Reshaping a minibinder for a DUF2383 domain-containing protein

The binder covers a mostly helical surface on its target, a DUF2383 domain-containing protein from Chitinophagaceae, where charged side chains mix with exposed hydrophobic ones. Two helices of the 80-residue minibinder lie across it. Every structure and outcome here comes from computational prediction rather than measurement.

Target sequence: MEYQQIAEILNDLSTINRERAKAYEEASFLNFIFNLELRGSFALLANQSRQNSFALRQQLEQLQSNHPGLKKPLPQLTFGDLFNQWKEMGVSFSGPNIYDMLKSSEQGEEAIQVIYSRAIEQLPAGELQYMLENQLRGLHTSHSIVKGILNQPQKMPQKMKKSS

Starting binder: LSEEEKRRIRRIIRILLTLFRIVVRAEDRIFDQLDEIDASEDTPENRRRRRILNAIFRILDRINVILLRMVQILLERLNQ

Modelled complex:
Amino acid sequence: MEYQQIAEILNDLSTINRERAKAYEEASFLNFIFNLELRGSFALLANQSRQNSFALRQQLEQLQSNHPGLKKPLPQLTFGDLFNQWKEMGVSFSGPNIYDMLKSSEQGEEAIQVIYSRAIEQLPAGELQYMLENQLRGLHTSHSIVKGILNQPQKMPQKMKKSS
Amino acid sequence: LSEEEKRRIRRIIRILLTLFRIVVRAEDRIFDQLDEIDASEDTPENRRRRRILNAIFRILDRINVILLRMVQILLERLNQ
């Protein structure tokens, strides 16, 4: 695999994680979420993505330093269709109730795992592939957390009363 | 735990989450500055600026890890 393709993958995954972090950070401060456990869970998910994004950015910087001829990737999506699903999940966080928001979040967790799996398949065996596998393992755990919250109604104290 | 202690713990959790938001906003500004540097010419000065911003990000990230660990511990105490 050419180093330019690796750089594009790292940039795409860093961007997806940054968008995921923003979505969960915003969710953790929504006025209608009164459950502190839910707010704490969203904060943890946001922090996970922020850490993932920074680690990916560090690898991209190292790759560019080792290969000065590489063009800097613009924010663009090697996995366009799946990234669009994740961006739409962020819009769904403004849905009418907590249950719909959690359901959209769960779908987004599924999508980012598919994106990671495809990225891992394209990378040669080595430290980058191992790092992505570790990040994917963390995302799989996060998906289980969201599923657990969705299946425990006592942790969803209320739904939005207004629809638009 | 007494109801008074539970109320105090919930108040502390809310303060910690507010601090988390402040730190996250600072991290977002660092990411924005790193993006501006990445769009600029690759000069030794810009490499130095990037190193400084990365170092600051690492400090803020450690603060966030601590804040969220404290939130997790306090949430666990509420659920006993």
């Amino acid at each position: 695999m050419e180093y330019q393709q690796i750089a594009e993958i790292l940039n795409d995954l860093s961007t997806i994680n940054r968008e995921r972090a923003k979505a969960y950070e915003e969710a953790s401060f929504l006025n209608f979420i009164f459950n502190l456990e839910l707010r704490g869970s969203f904060a943890l998910l946001a922090n996970q993505s922020r850490q993932n994004s920074f680690a990916l950015r560090q690898q991209l910087e190292q790759l560019q330093s080792n290969h000065p001829g590489l063009k800097k990737p613009l924010p663009q999506l090697t996995f366009g269709d799946l990234f669009n699903q994740w961006k739409e999940m962020g819009v769904s966080f403004s849905g009418p109730n907590i249950y719909d928001m959690l359901k959209s979040s769960e779908q987004g967790e599924e999508a980012i795992q598919v994106i990671y799996s495809r990225a891992i398949e394209q990378l040669p065996a080595g430290e980058l592939q191992y790092m992505l596998e570790n990040q994917l393992r963390g995302l799989h755990t996060s998906h289980s957390i969201v599923k657990g919250i969705l299946n425990q109604p006592q942790k969803m104290p209320q739904k939005m009363k207004k629809s638009s | 735990l007494s109801e008074e202690e539970k109320r105090r713990i919930r108040r502390i959790i809310r303060i910690l989450l507010t601090l988390f938001r402040i730190v996250v906003r600072a991290e977002d500004r660092i990411f924005d500055q790193l993006d501006e540097i990445d769009a600029s010419e690759d000069t030794p000065e810009n490499r130095r600026r990037r190193r400084i911003l990365n170092a600051i990000f690492r400090i803020l990230d450690r603060i966030n890890v601590i804040l969220l660990r404290m939130v997790q511990i306090l949430l666990e105490r509420l659920n006993q």

Each mutant is made from, and compared with, the best design so far. Only swaps that improve on it are kept.

Problem: Binder Asp28, on helix 1, forms a salt bridge with target Arg50. Would D28E hurt the binder's grip?

Solution: No, binding is predicted to hold about steady. The longer glutamate bridges to target Arg18 and Lys22 as well as Arg50, with no evident benefit.

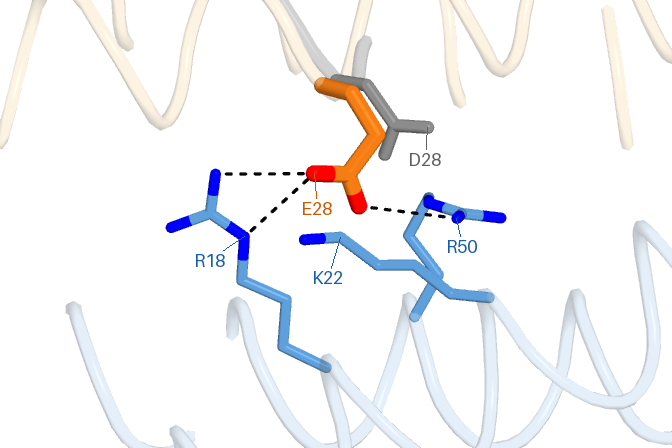
D28E, with the old side chain gray, the new one orange, and target Arg18, Lys22 and Arg50 blue. Dashes in these pictures mark polar contacts in a single prediction; only those that persist from model to model count as bonds in the text.

Problem: Binder Leu75, on helix 2, rests against target Leu36 and Glu37. How does L75K fare?

Solution: It fares far worse in the prediction. Lysine keeps Glu37 but loses Leu36, suggesting that hydrophobic contact matters more here than a complementary charge.

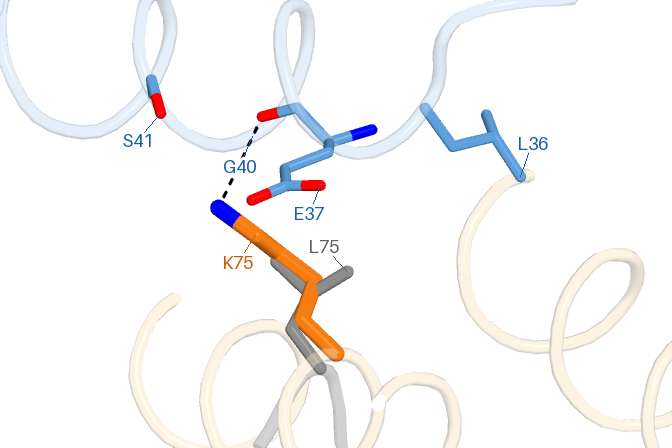
L75K beside target Leu36 and Glu37.

Problem: The binder's own Arg50, on helix 2, lies against target Glu61. Would you expect R50S to help engagement?

Solution: No, it is expected to hinder it greatly. Serine hardly reaches Glu61, and binder Asp61 loses its packing against target Gln51. Arginine's length and charge probably help seat this helix.

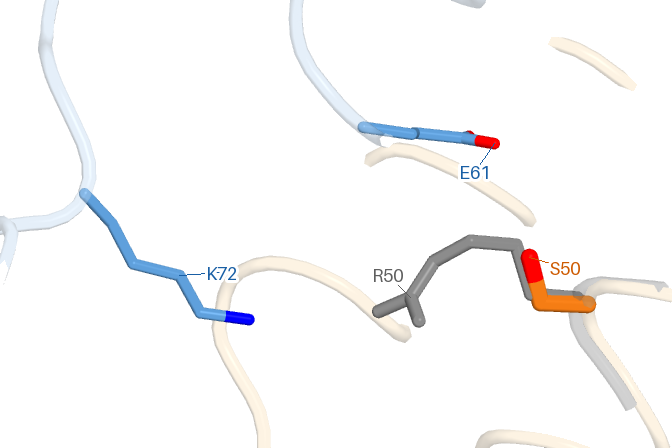
R50S with target Glu61 and Lys72.

Problem: Binder Leu17, on helix 1, grazes target Phe29, Arg39, Gly40 and Ala43. Is the L17V mutant a stronger binder or a weaker one?

Solution: A much weaker one, as modelled. Valine retains only a faint contact with Arg39. It may be too short to fill the space, and its branching suits helices less well.

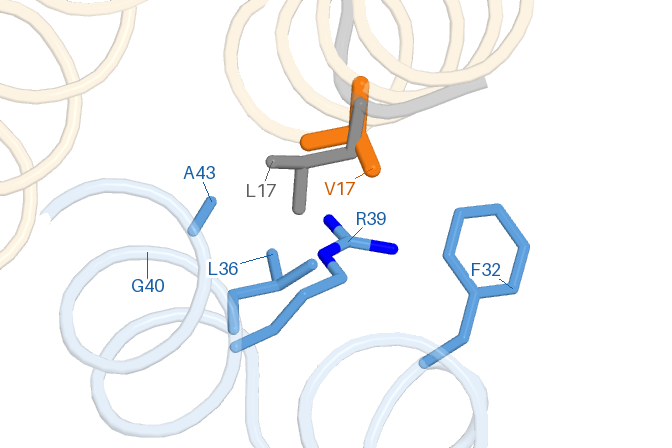
L17V near target Leu36, Arg39, Gly40 and Ala43.

Problem: Binder Glu27, on helix 1, lies along target Arg50 and forms a salt bridge with it. Should I prioritize E27Q?

Solution: Yes, predicted binding rises, and the swap is kept. Glutamine gives up the bridge but stays against that arginine, which binder Phe31 now also meets. A neutral neighbor may free the arginine to settle against the ring.

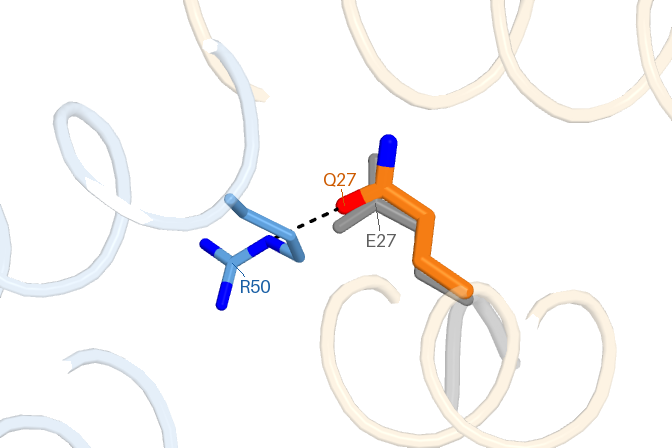
E27Q next to target Arg50.

Problem: Binder Phe31, on helix 1, nestles among target Arg18, Arg50, Ser53, Phe54 and Arg57. Does F31D strengthen binding?

Solution: No, computed binding gets much weaker. Aspartate touches target Arg18 and bridges to Arg50, but the ring's other contacts vanish, and binder Arg14, Val24 and Arg58 lose interactions too. A charge pair apparently cannot replace broad aromatic packing.

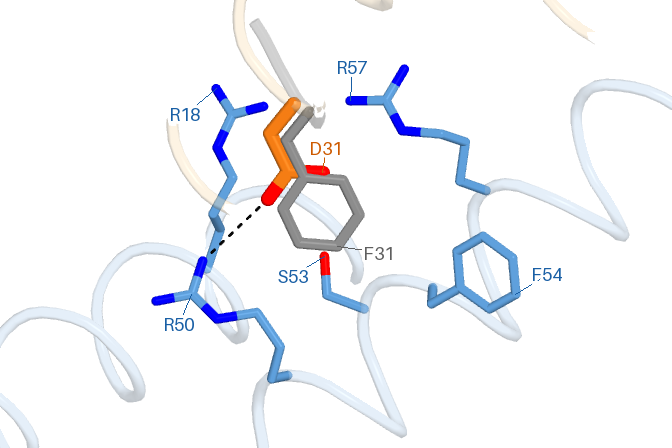
F31D among target Arg18, Arg50, Ser53, Phe54 and Arg57.

Problem: Binder Gln27 rests on target Arg50. Would Q27K loosen the binder's hold?

Solution: Yes, it is predicted to weaken binding sharply. Lysine still meets the arginine, but binder Phe31 and Phe57 no longer do. The added positive charge may push it away from those rings.

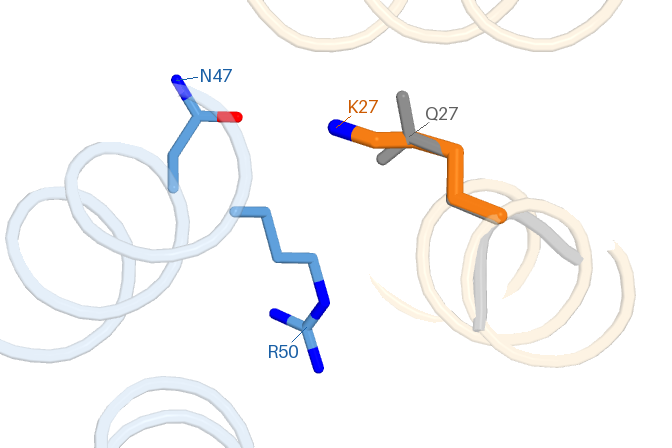
Q27K with target Asn47 and Arg50.

Problem: Binder Asn64, on helix 2, only brushes target Asn47. How does N64H compare with the best design so far?

Solution: It is predicted to fare far worse. Histidine presses against Asn47 and hydrogen-bonds to it, while binder Ser40, in the loop, loses a backbone hydrogen bond with target Lys72. The bulkier ring may shift the binder, though the local contacts do not explain the drop.

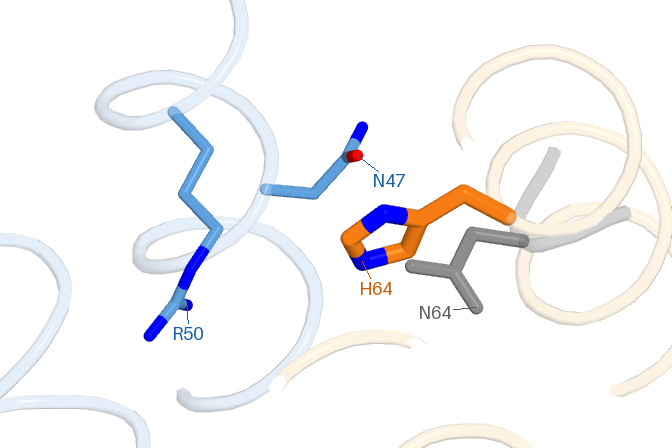
N64H beside target Asn47 and Arg50.

Problem: Binder Arg10, early in helix 1, leans on target Leu36. Would you expect R10Y to help?

Solution: No, modelled engagement seems unaffected. Tyrosine covers the same leucine, so its ring and arginine's hydrocarbon stem probably do similar work.

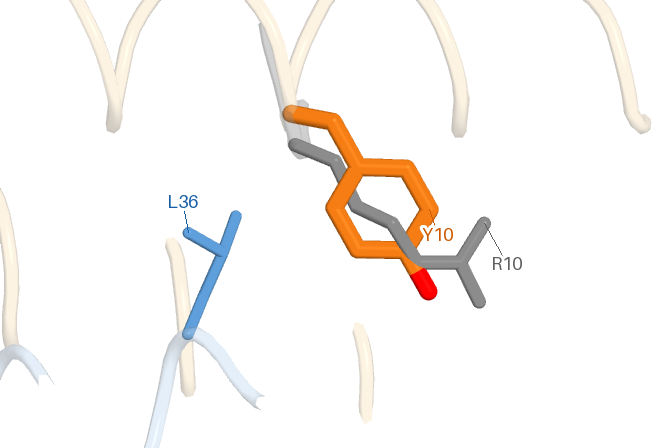
R10Y next to target Leu36.

Problem: Binder Gln27 sits against target Arg50. Which better describes the Q27W mutant, stronger or weaker?

Solution: Far weaker, by prediction. Tryptophan contacts that arginine, but binder Phe31 and Phe57 lose it, and Phe31 also leaves target Phe54. Binder Leu34 gains a backbone hydrogen bond to target Arg57, which seems too little to offset crowding by the large ring.

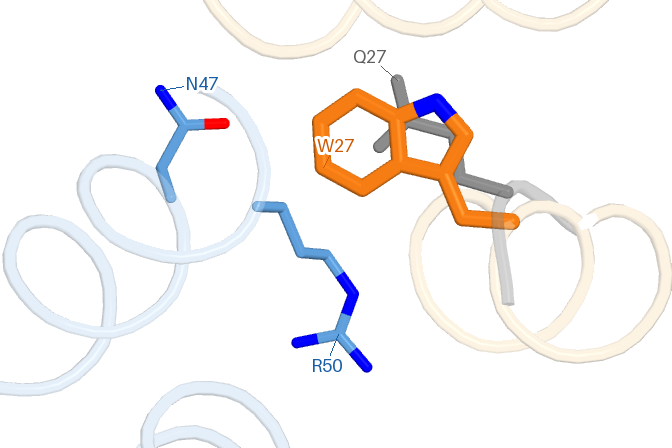
Q27W near target Asn47 and Arg50.

Problem: Binder Val24, on helix 1, also touches target Arg50. Should I prioritize V24A when choosing binders to make?

Solution: Yes, computed binding rises, and V24A joins E27Q in the best design so far. Alanine only skims target Glu25 and Arg50, while binder Asn79 gains a hydrogen bond to target Glu37. Less bulk may let the helices settle more comfortably.

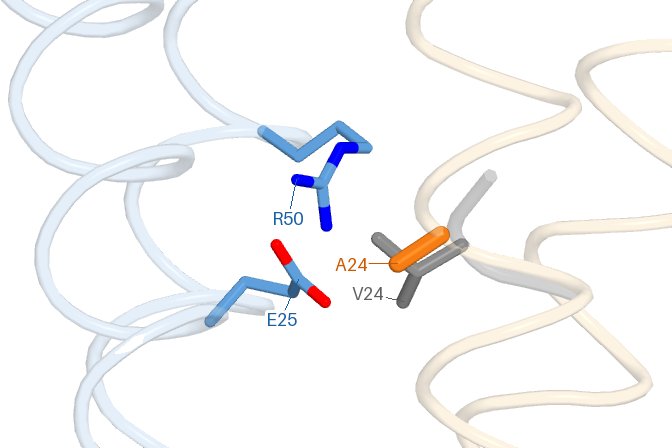
V24A with target Glu25 and Arg50.

Problem: Binder Arg25, on helix 1, makes a salt bridge with target Glu25. Does R25K strengthen binding?

Solution: No, predicted binding stays about the same. Lysine scarcely reaches the glutamate, so this bridge appears dispensable.

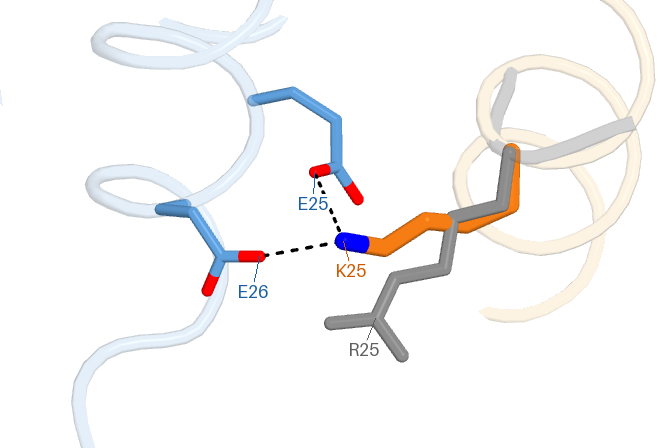
R25K beside target Glu25 and Glu26.

Problem: Binder Asp38, at the end of helix 1, makes glancing contact with target Lys72. Would D38Y hurt the grip?

Solution: No, binding is expected to hold roughly steady. Tyrosine lies against target Gln64, Lys72 and Pro73 and hydrogen-bonds to Gln64. Binder Asn79 loses its bond to target Glu37, perhaps offsetting the gain.

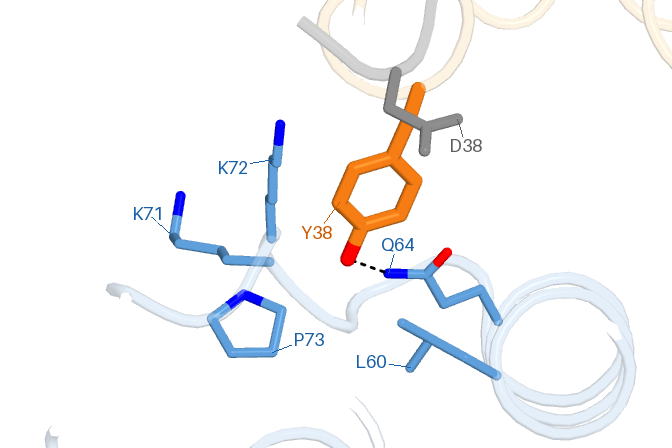
D38Y near target Gln64, Lys72 and Pro73.

Problem: Binder Leu17 sits lightly against target Phe29, Arg39, Gly40 and Ala43. Briefly, how does L17H fare?

Solution: Much worse, as computed. Histidine packs against target Leu36 and Arg39, but target Glu25 loses its packing with binder Arg21 and its bridge with binder Arg25. A polar ring may be poorly suited to this largely nonpolar spot.

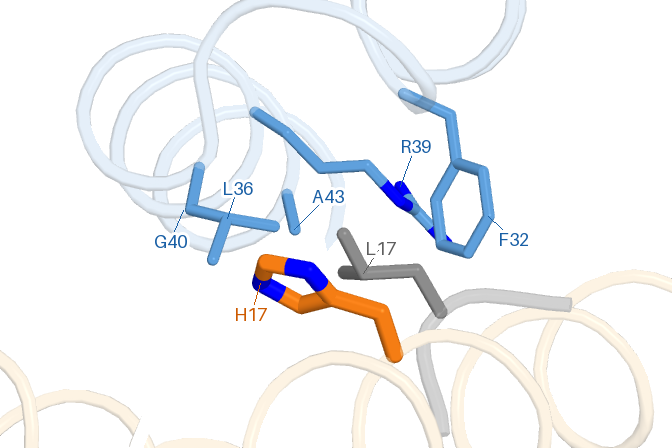
L17H with target Leu36, Arg39, Gly40 and Ala43.

Problem: Binder Asn79, near the end of helix 2, hydrogen-bonds to target Glu37. Would you expect N79H to aid engagement?

Solution: No, predicted engagement is essentially unchanged. Histidine keeps the bond, suggesting that either donor serves.

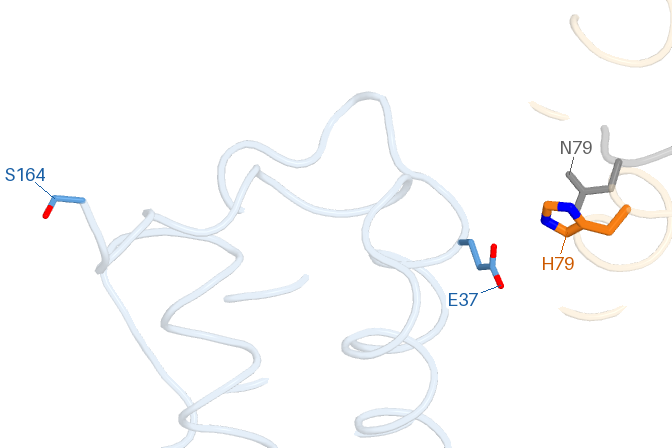
N79H beside target Glu37 and Ser164.

Problem: Binder Phe57, on helix 2, lies against target Arg50 and Phe54. Does F57S give a stronger binder or a weaker one?

Solution: A far weaker one in the prediction. Serine keeps only Phe54, and binder Phe31 loses target Arg50 and Ser53. Binder Arg21 also loses its bridge to target Glu25, although binder Gln72 picks up target Leu44. The binder's phenylalanines probably brace this patch together.

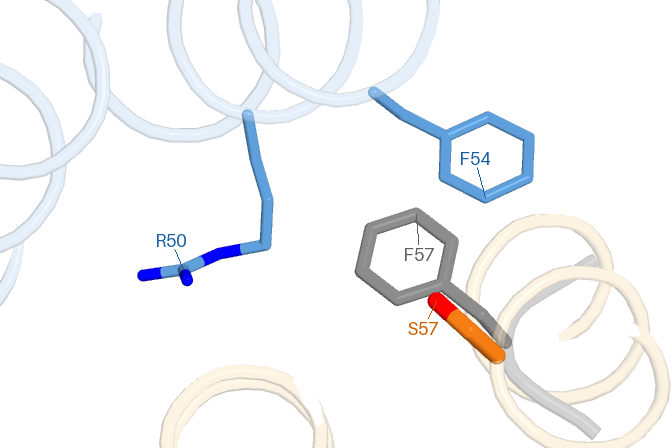
F57S with target Arg50 and Phe54.

Problem: Binder Arg58, on helix 2, touches target Phe54 and hydrogen-bonds to target Gln58. Should R58Y be a priority?

Solution: There is no particular reason, as modelled binding is about unchanged. Tyrosine makes no lasting target contact, which suggests that the arginine's interactions add little.

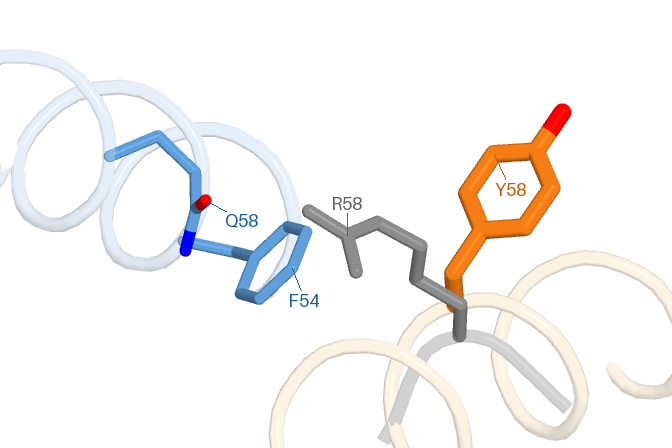
R58Y near target Phe54 and Gln58.

Problem: Binder Leu17 just reaches target Phe29, Arg39, Gly40 and Ala43. Does L17F strengthen binding?

Solution: No, it is predicted to stay about the same. Phenylalanine settles on target Leu36, Arg39 and Gly40. Binder Arg21 lets go of target Glu25, while binder Gln27 gains a hydrogen bond to target Arg50 and binder Asp35 meets target Pro75. Set beside valine and histidine, this suggests that position 17 needs both reach and hydrophobicity.

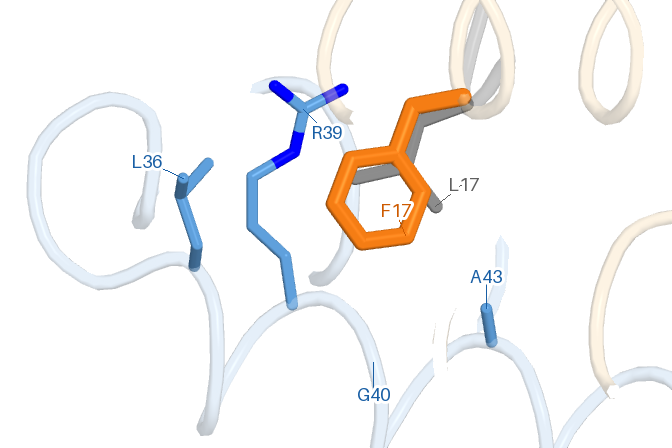
L17F among target Leu36, Arg39, Gly40 and Ala43.

The best design overall is E27Q/V24A. It is predicted to bind far better than the starting design, with a confidently modelled interface.

Final binder: LSEEEKRRIRRIIRILLTLFRIVARAQDRIFDQLDEIDASEDTPENRRRRRILNAIFRILDRINVILLRMVQILLERLNQ

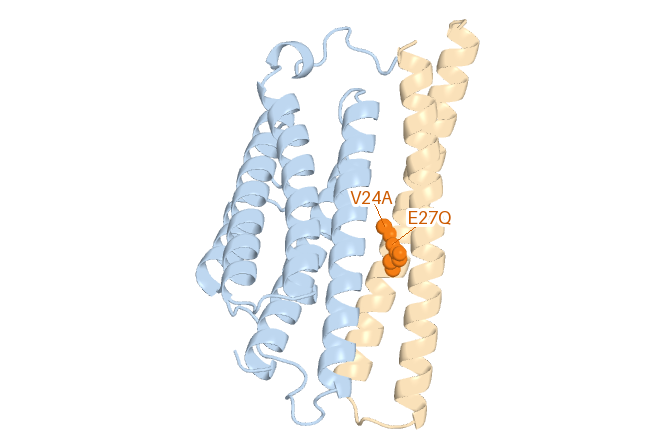
The final complex, with the target pale blue, the binder pale orange and the E27Q/V24A side chains as orange spheres.

What does this target want from a binder? The predictions favor aromatic rings at binder positions 31 and 57, gathered around target Arg50 and Phe54. Nearby, they favor a neutral, moderately sized glutamine at binder position 27 and a small alanine at 24. Farther out, the binder does best with leucine or phenylalanine at 17, hydrophobic leucine at 75, the long arginine at 50 and the compact asparagine at 64.

The swaps tried at binder positions 10, 25, 28, 38, 58 and 79 make little predicted difference. The changes to avoid are small polar residues at 31, 50 or 57, lysine at 27 or 75, tryptophan at 27, histidine at 17 or 64, and valine at 17. An extra salt bridge or hydrogen bond does not by itself promise a gain, and the predictions favor preserving the packing around the target's Arg50.